This site on nitrogen regulatory protein P-II from Cyanophyceae poses a mixed chemical problem. Exposed hydrophobic side chains lie among acidic and basic ones, across helices and loops. A binder has to cover greasy surface while compensating any polar group that it cuts off from water.

The target sequence is: MYPVTRIEFISDTVEMHKILDTLDRVGVSNYTVLRNVLSKSRQGEVSDDLAVTGLGGQVYIISYCLPDQVKTVVEEIRPILNKFGGSCYVCDVMEVRSVQCISS

The binder is a nanobody, starting from: EVQLVESGGGLVQPGGSLTLSCAASGSSLSDYLTAWYRQAPGKKRELVAEIVSSRLRNYMDSVKGRFTISRDNAKNSVYLQMNSLRAEDTAVYYCAAFTGDYGGRPVAHWGQGTLVTVSS

Predicted starting complex, target first:
Amino acid sequence: MYPVTRIEFISDTVEMHKILDTLDRVGVSNYTVLRNVLSKSRQGEVSDDLAVTGLGGQVYIISYCLPDQVKTVVEEIRPILNKFGGSCYVCDVMEVRSVQCISS
Amino acid sequence: EVQLVESGGGLVQPGGSLTLSCAASGSSLSDYLTAWYRQAPGKKRELVAEIVSSRLRNYMDSVKGRFTISRDNAKNSVYLQMNSLRAEDTAVYYCAAFTGDYGGRPVAHWGQGTLVTVSS
């Protein structure tokens, strides 16, 4: 098993590109975006225009990076979260490498 | 405040190609989630293509492989290259830019639209 850091984001859908562009720029090579996320911490109501466009609500973004990338990611993301809202969480986890039925 | 102006619509035969342009002014498009939508008569406005990030694009299923969205930050413009056009692509096409503020409502900016007609 290998130590990696899971980085999680919750943000408004219309701001997701700022987070994803930052991950790409700092060299984090993977992320998963879950759309149509409801989150209790959000304030206000989603307008009908955004409901029609499918850009209302929030997204949940998950990325797994090397532990030594975490500081750079957090430092680059903090201004985005401070200006536009959203949240970021980090957790140390162990990656189980994929195997083809057998592994040592 | 961003202002959006579409151009490049017109009449084209099936199988033909068009390039739609959307010029932005007042703000940089790189600060916005940008997309193309379309609305056929009697139908709801629907997403055609969007720029999810600098490296990721999303397309509706019926246009995948035929349409390409791109952005030129130096010209502050977004484009939709439409190839292999079909009659069902006939619609008014809209450029859209979306942003939001913390704790506020998201804001959508639309252009006036450009008509694409695919007819033999």

All structures and outcomes here are computed rather than measured, with each effect reflecting how a predicted interface is rated. Each variant carries mutations in the binder and is compared with the parent, the best design up to that point. CDR1, CDR2 and CDR3 are the nanobody's binding loops.

## Variant 1

Problem: What do F98->K and Y102->F do together in CDR3?

Solution: The modelled interaction gets much weaker. In the parent, F98 lies against target V14, L50, T53 and L55, and Y102 against target F84. The variant cannot be placed reliably. Burying lysine's charge in a largely hydrophobic patch is a plausible cost, although neither mutation is isolated.

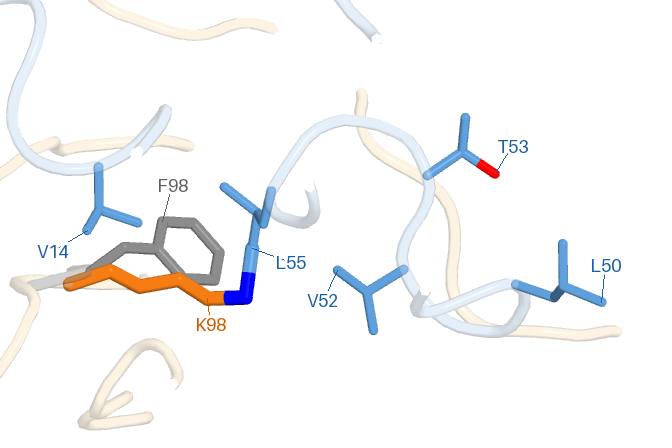
F98->K is shown with the old side chain gray, the new one orange, and target V14, L50, T53 and L55 blue. Throughout, dashed lines are the polar contacts of just the one model drawn; some don't hold up in repeat predictions, and the text doesn't count them.

## Variant 2

Problem: How does V52->R in CDR2 fare?

Solution: Predicted affinity falls sharply. Valine makes a compact nonpolar contact with target M16. Arginine yields no trustworthy binding arrangement, perhaps because it is too large for this spot.

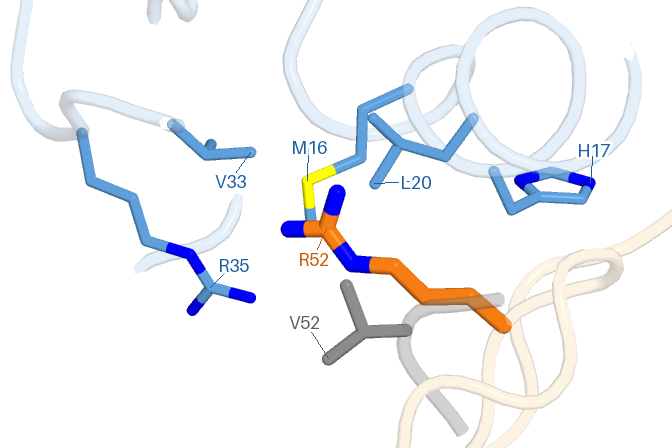
V52->R is overlaid on the parent's pose near target M16, L20 and R35.

## Variant 3

Problem: What follows from G100->T in CDR3?

Solution: The prediction stays about level. Threonine keeps glycine's backbone hydrogen bond to target E15 and adds further hydrogen bonding and packing there, while binder W110 gains a hydrogen bond to target D49. These extra contacts bring no clear advantage, and the parent stays.

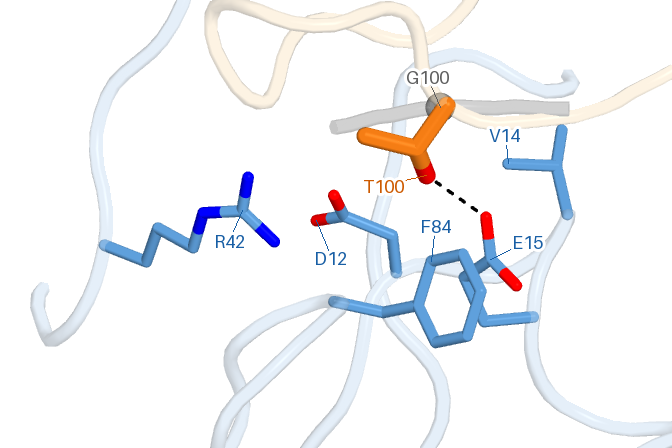
G100->T appears beside target V14, E15 and F84.

## Variant 4

Problem: What happens with L33->S in CDR1 and E50->D in CDR2?

Solution: The pair comes out behind in the prediction. The parent's L33 touches target M16 and L55, and its E50 forms a salt bridge with target R35. Serine offers less nonpolar surface and aspartate less reach. Either could matter, but the variant's placement is too uncertain to tell.

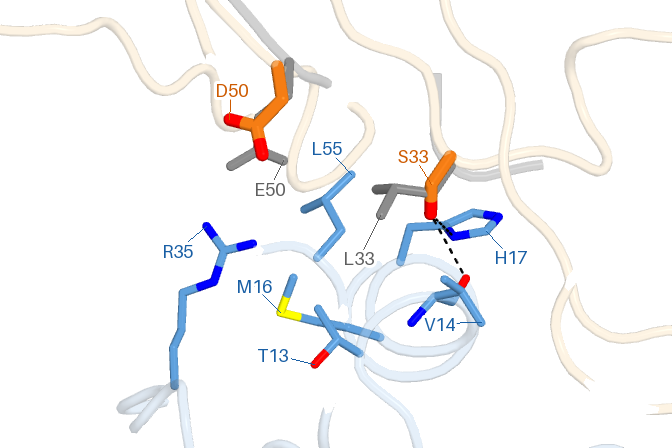
L33->S and E50->D are drawn with target M16, R35 and L55.

## Variant 5

Problem: Do F98->L and R105->K, both in CDR3, shift the balance?

Solution: Predicted affinity is essentially unchanged, so neither is kept. Leucine retains target V14, T53 and L55 but loses L50, while binder L33 gains target V14. At position 105, a salt bridge to target E45 gives way to contact with target S47. Neither the aromatic ring nor that bridge seems indispensable.

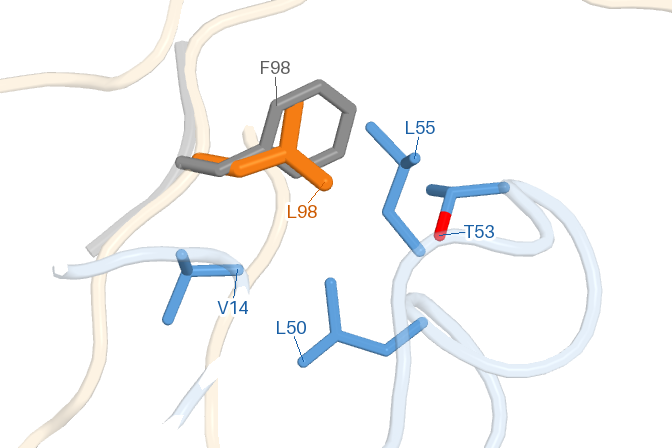
F98->L sits among target V14, L50, T53 and L55.

## Variant 6

Problem: How does L33->Q in CDR1 combine with G100->V in CDR3?

Solution: The modelled interface deteriorates badly. The parent uses these positions to pack against target M16 and L55 and to hydrogen bond with target E15. No dependable pose emerges for the variant. A polar amide may suit the hydrophobic patch poorly, but valine could share the blame.

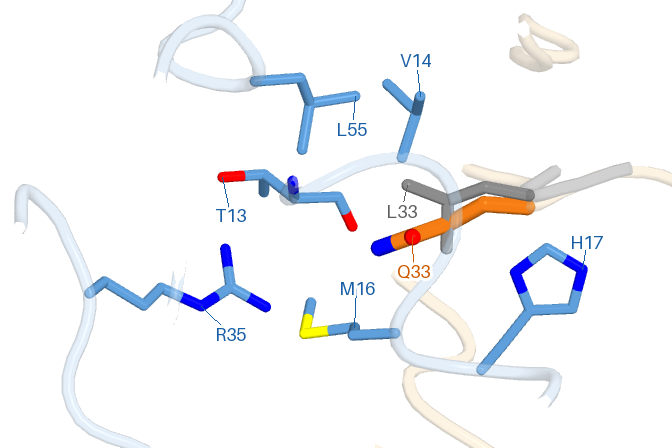
L33->Q is shown near target V14, M16 and L55.

## Variant 7

Problem: What is the effect of F98->A in CDR3?

Solution: The modelled interaction gets stronger, and this variant becomes the parent. Alanine keeps target V14 and L55 but gives up L50 and T53, and binder P106 also loses target L50. Meanwhile, binder L33 gains target T13 and V14, and framework Y37 gains target L55. Removing the ring may let neighbouring side chains settle against the target.

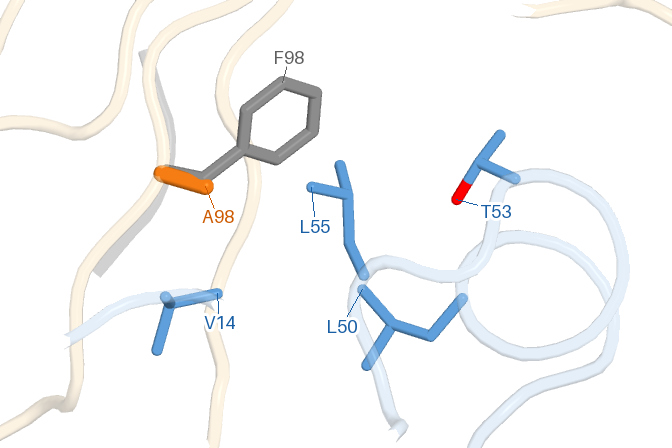
F98->A is drawn with target V14, L50, T53 and L55.

## Variant 8

Problem: Where do N58->E in CDR2 and G100->T in CDR3 leave the design?

Solution: It comes out ahead in the prediction, and both mutations are carried forward. Position 58 only grazes target R35 before and after, though glutamate offers a complementary charge. T100 keeps the backbone bond to target E15, adds hydrogen bonding to it, and packs against target E15 and F84. Binder L33 gains target H17, while binder T99 loses a hydrogen bond to target K18. Since G100->T alone is neutral in an earlier parent, the gain could reflect E58, the combination or the new background.

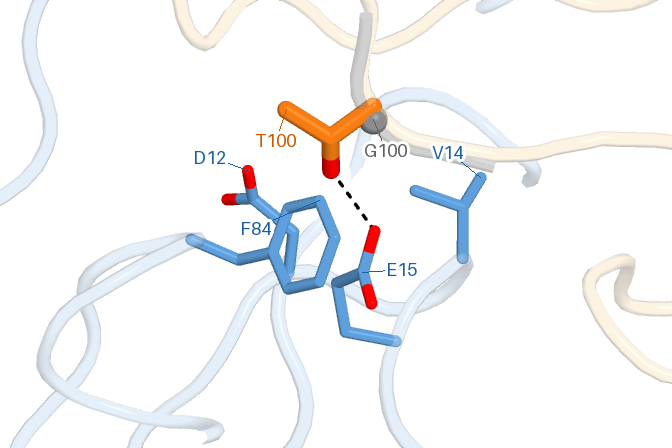
G100->T is shown with target D12, E15 and F84.

## Variant 9

Problem: How does CDR2 respond to V52->Y?

Solution: Predicted affinity falls steeply. Tyrosine keeps valine's contact with target M16 and also reaches target L20 and R35. Binder S53 gains a hydrogen bond to target Y31, but binder S54 loses one to target D21. Together with the arginine result, this suggests that bulk here disturbs the loop's fit.

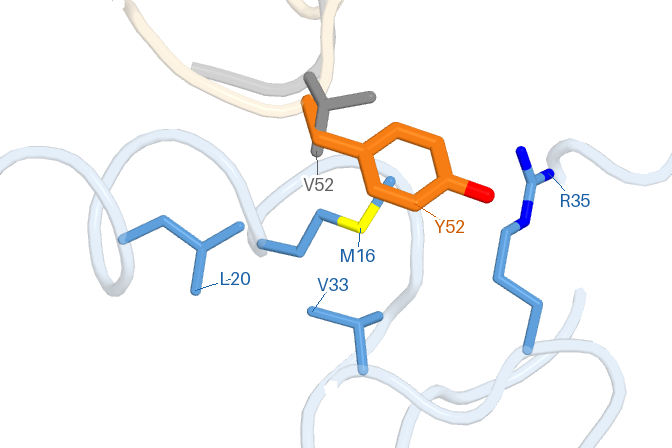
V52->Y appears among target M16, L20, V33 and R35.

## Variant 10

Problem: What does P106->K do in CDR3?

Solution: The modelled interface improves, and K106 joins the parent. Proline touches only target V14. Lysine lies along target D12, V14 and V46, forms a salt bridge with D12, and pairs its backbone with that of target E45 and S47. Proline lacks a backbone NH and restricts loop shape, so replacing it may permit this pairing.

Elsewhere, target L55 passes from binder A98 to binder L33, binder A108 meets target L50, and binder W110 hydrogen bonds to the backbone of target D49.

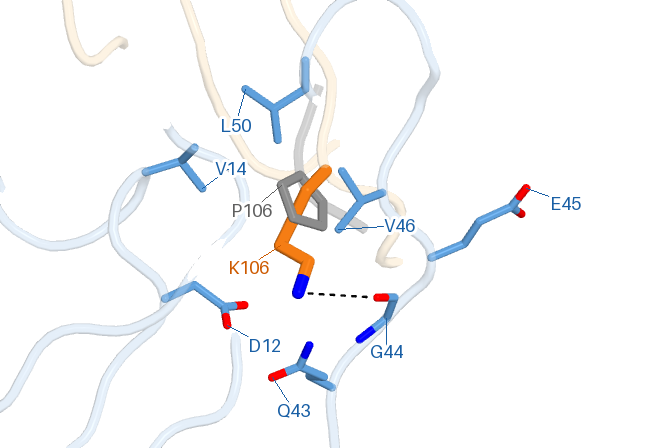
P106->K is drawn with target D12, V14, E45 and V46.

## Variant 11

Problem: What comes of R55->H in CDR2?

Solution: The modelled interaction gets weaker. Both side chains rest against target D24, but binder W110 loses contact with target V52. Histidine is mostly uncharged, so it may complement the aspartate less well, even though arginine shows no salt bridge here.

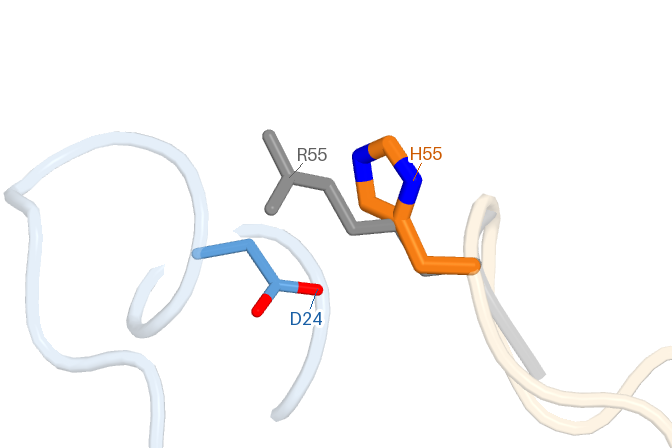
R55->H is shown beside target D24.

## Variant 12

Problem: How does Y32->T in CDR1 compare with the parent?

Solution: It comes out far behind in the prediction. Either residue only brushes target H17, so direct contact explains little. However, binder L33 loses target M16, binder L56 loses target Y31, and binder T100 loses its backbone bond to target E15. The tyrosine may support the arrangement of the binding loops.

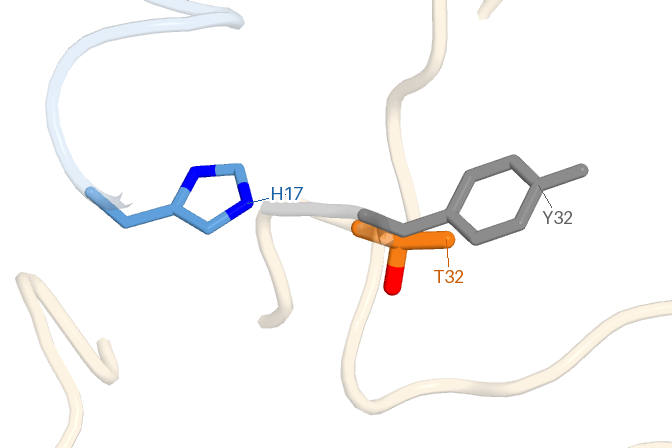
Y32->T appears next to target H17.

## Variant 13

Problem: What results from R55->N in CDR2 with K106->H in CDR3?

Solution: Predicted affinity falls. Asparagine replaces packing against target D24 with a hydrogen bond. Histidine touches target D12 and V14 and hydrogen bonds to D12, but lacks lysine's salt bridge and backbone pairing. Binder L56, A108 and W110 also lose contacts. The cost cannot be assigned to one mutation, but a backbone NH at 106 evidently does not guarantee pairing.

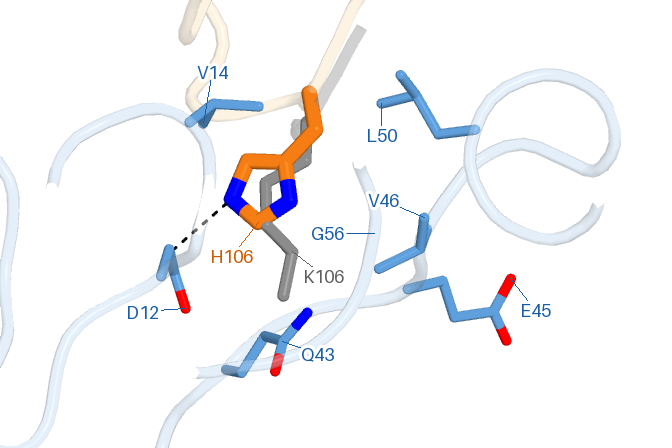
K106->H is drawn near target D12, V14, E45 and V46.

## Variant 14

Problem: How do Y32->S in CDR1 and S53->N in CDR2 fare together?

Solution: The modelled interface deteriorates greatly. Where S53 touches target L20, asparagine also packs against target H17 and D21 and hydrogen bonds to target D21, D24 and Y31. Position 32 still scarcely reaches target H17, and binder W110 loses its bond to the backbone of target D49. Losing tyrosine may outweigh the new bonds, as Y32->T suggests, but asparagine's own effect is unknown.

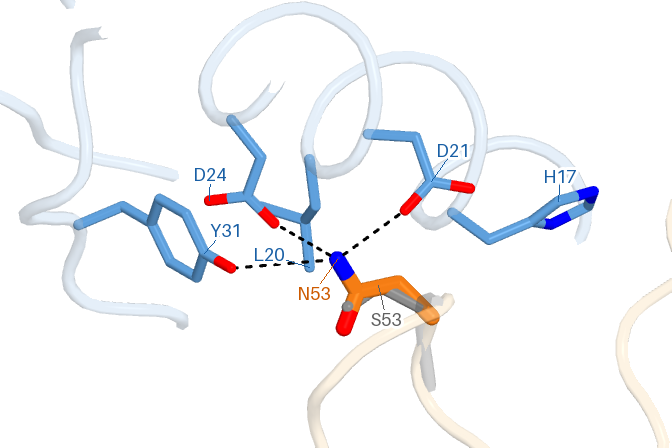
S53->N sits among target H17, L20, D21, D24 and Y31.

## Variant 15

Problem: What does K106->M mean for CDR3?

Solution: The modelled interaction holds about steady, and the parent keeps lysine. Methionine cannot form the salt bridge with target D12, but preserves the backbone pairing with target E45 and S47 and extends packing to target G44 and L50. Binder E58 also loses a salt bridge that it makes with target R35 in this parent. Backbone pairing and a long, flexible side chain seem to matter more at 106 than charge.

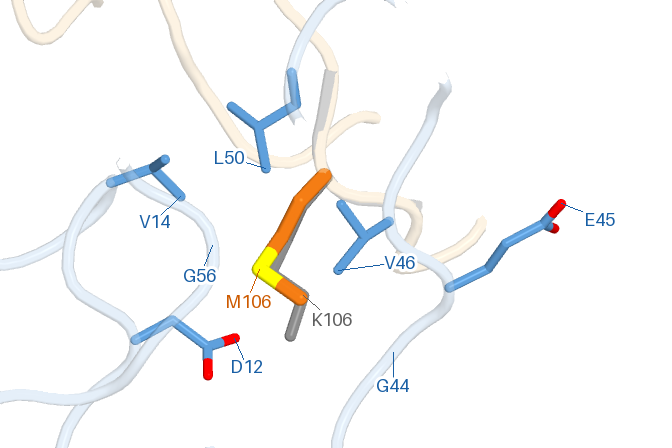
K106->M is shown with target D12, V14, G44, V46 and L50.

## Variant 16

Problem: What is the outcome of L33->F in CDR1?

Solution: There is a large fall in predicted affinity. Leucine nestles among target T13, V14, M16, H17 and L55, whereas the phenylalanine variant finds no convincing placement. Both are hydrophobic, so the ring's size or shape is the likely difficulty.

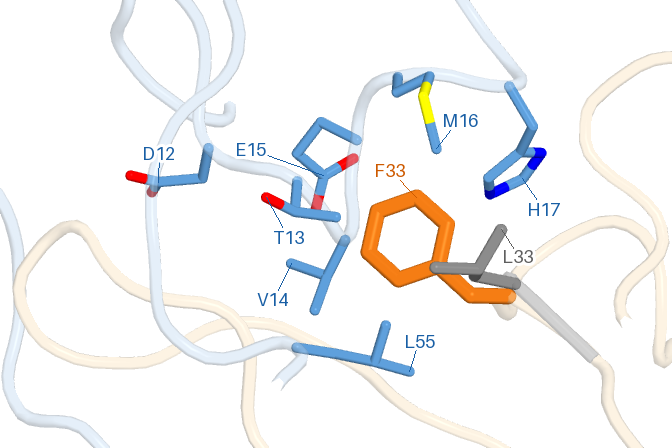
L33->F is overlaid on the parent's pose among target T13, V14, M16, H17 and L55.

## Variant 17

Problem: What happens when CDR3 takes G104->H and A108->Q?

Solution: The modelled interaction gets far weaker. In the parent, G104 skims target G44 and E45, and A108 lies against target D49 and L50. The variant's geometry is unreliable. Both mutations add bulk, so crowding or an altered loop shape is possible at either position.

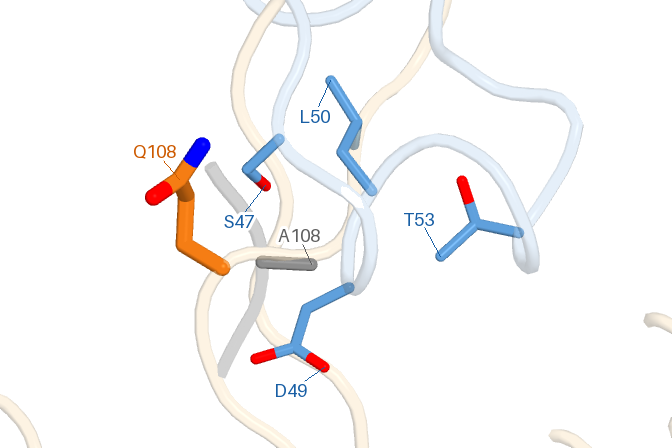
A108->Q is laid onto the parent's pose near target S47, D49, L50 and T53.

## Variant 18

Problem: Where does R55->Y in CDR2 rank?

Solution: Tyrosine comes out behind in the prediction. Like histidine, it maintains contact with target D24 while binder W110 loses target V52. This again fits a preference for positive charge near the aspartate, though the contacts do not establish the cause.

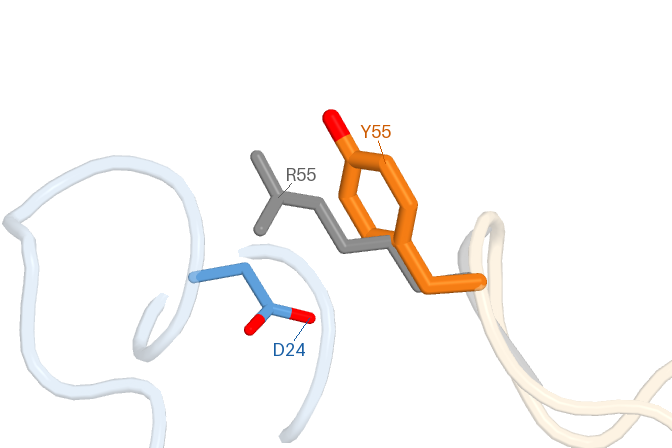
R55->Y is drawn beside target D24.

## Variant 19

Problem: What changes with T100->V in CDR3?

Solution: The modelled interface deteriorates severely. Valine resembles threonine in shape but has a methyl in place of the hydroxyl. It touches target E15 and keeps the backbone bond, yet loses the side-chain hydrogen bond and the contact with target F84. Binder T99 gains a bond to target E15, but binder L33 loses target L55, Y37 its bond to target T53, and E58 its bridge to target R35. Since glycine is tolerated in earlier parents, the cost may lie in placing purely nonpolar bulk beside a carboxylate.

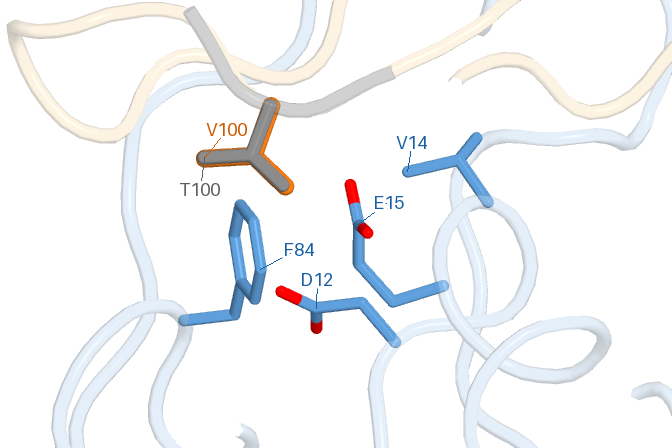
T100->V appears with target D12, V14, E15 and F84.

## What the target asks of a binder

The best design is variant 10, which carries N58->E, F98->A, G100->T and P106->K. It comes out far ahead of the start in the prediction, and its interface is modelled with moderate confidence.

Its sequence is: EVQLVESGGGLVQPGGSLTLSCAASGSSLSDYLTAWYRQAPGKKRELVAEIVSSRLREYMDSVKGRFTISRDNAKNSVYLQMNSLRAEDTAVYYCAAATTDYGGRKVAHWGQGTLVTVSS

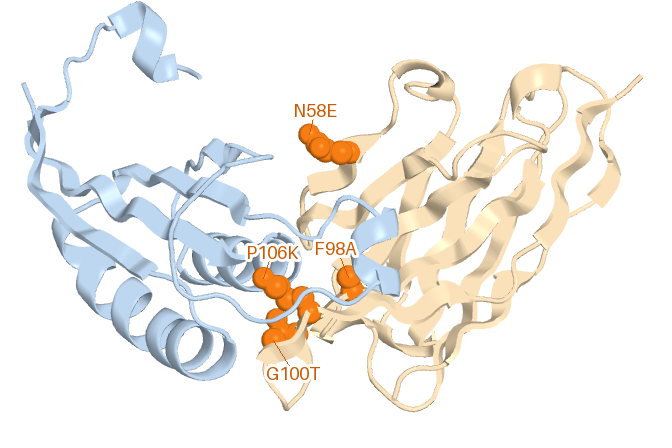
The final complex shows the target in pale blue and the binder in pale orange, with side chains that differ from the start as orange spheres.

On the hydrophobic patch around target V14, M16 and L55, the predictions favor modestly sized nonpolar binder side chains: leucine at 33, valine at 52 and alanine at 98.

Around that patch, they favor matched polar partners. Binder T100 hydrogen bonds to target E15, S54 to target D21, and framework Y37 and W110 to the target backbone at T53 and D49. Binder E50 and E58 pair with target R35, while R55 lies beside target D24. At binder position 106, lysine or methionine supplies packing along with backbone pairing to target E45 and S47.

The predictions also favor keeping binder Y32, despite its slight direct contact. They argue against bulk at 52, phenylalanine at 33, valine at 100, and histidine or tyrosine at 55. Less certainly, because the evidence comes from paired mutations, they disfavor polar residues at 33, lysine at 98, and enlarging 104 and 108 together.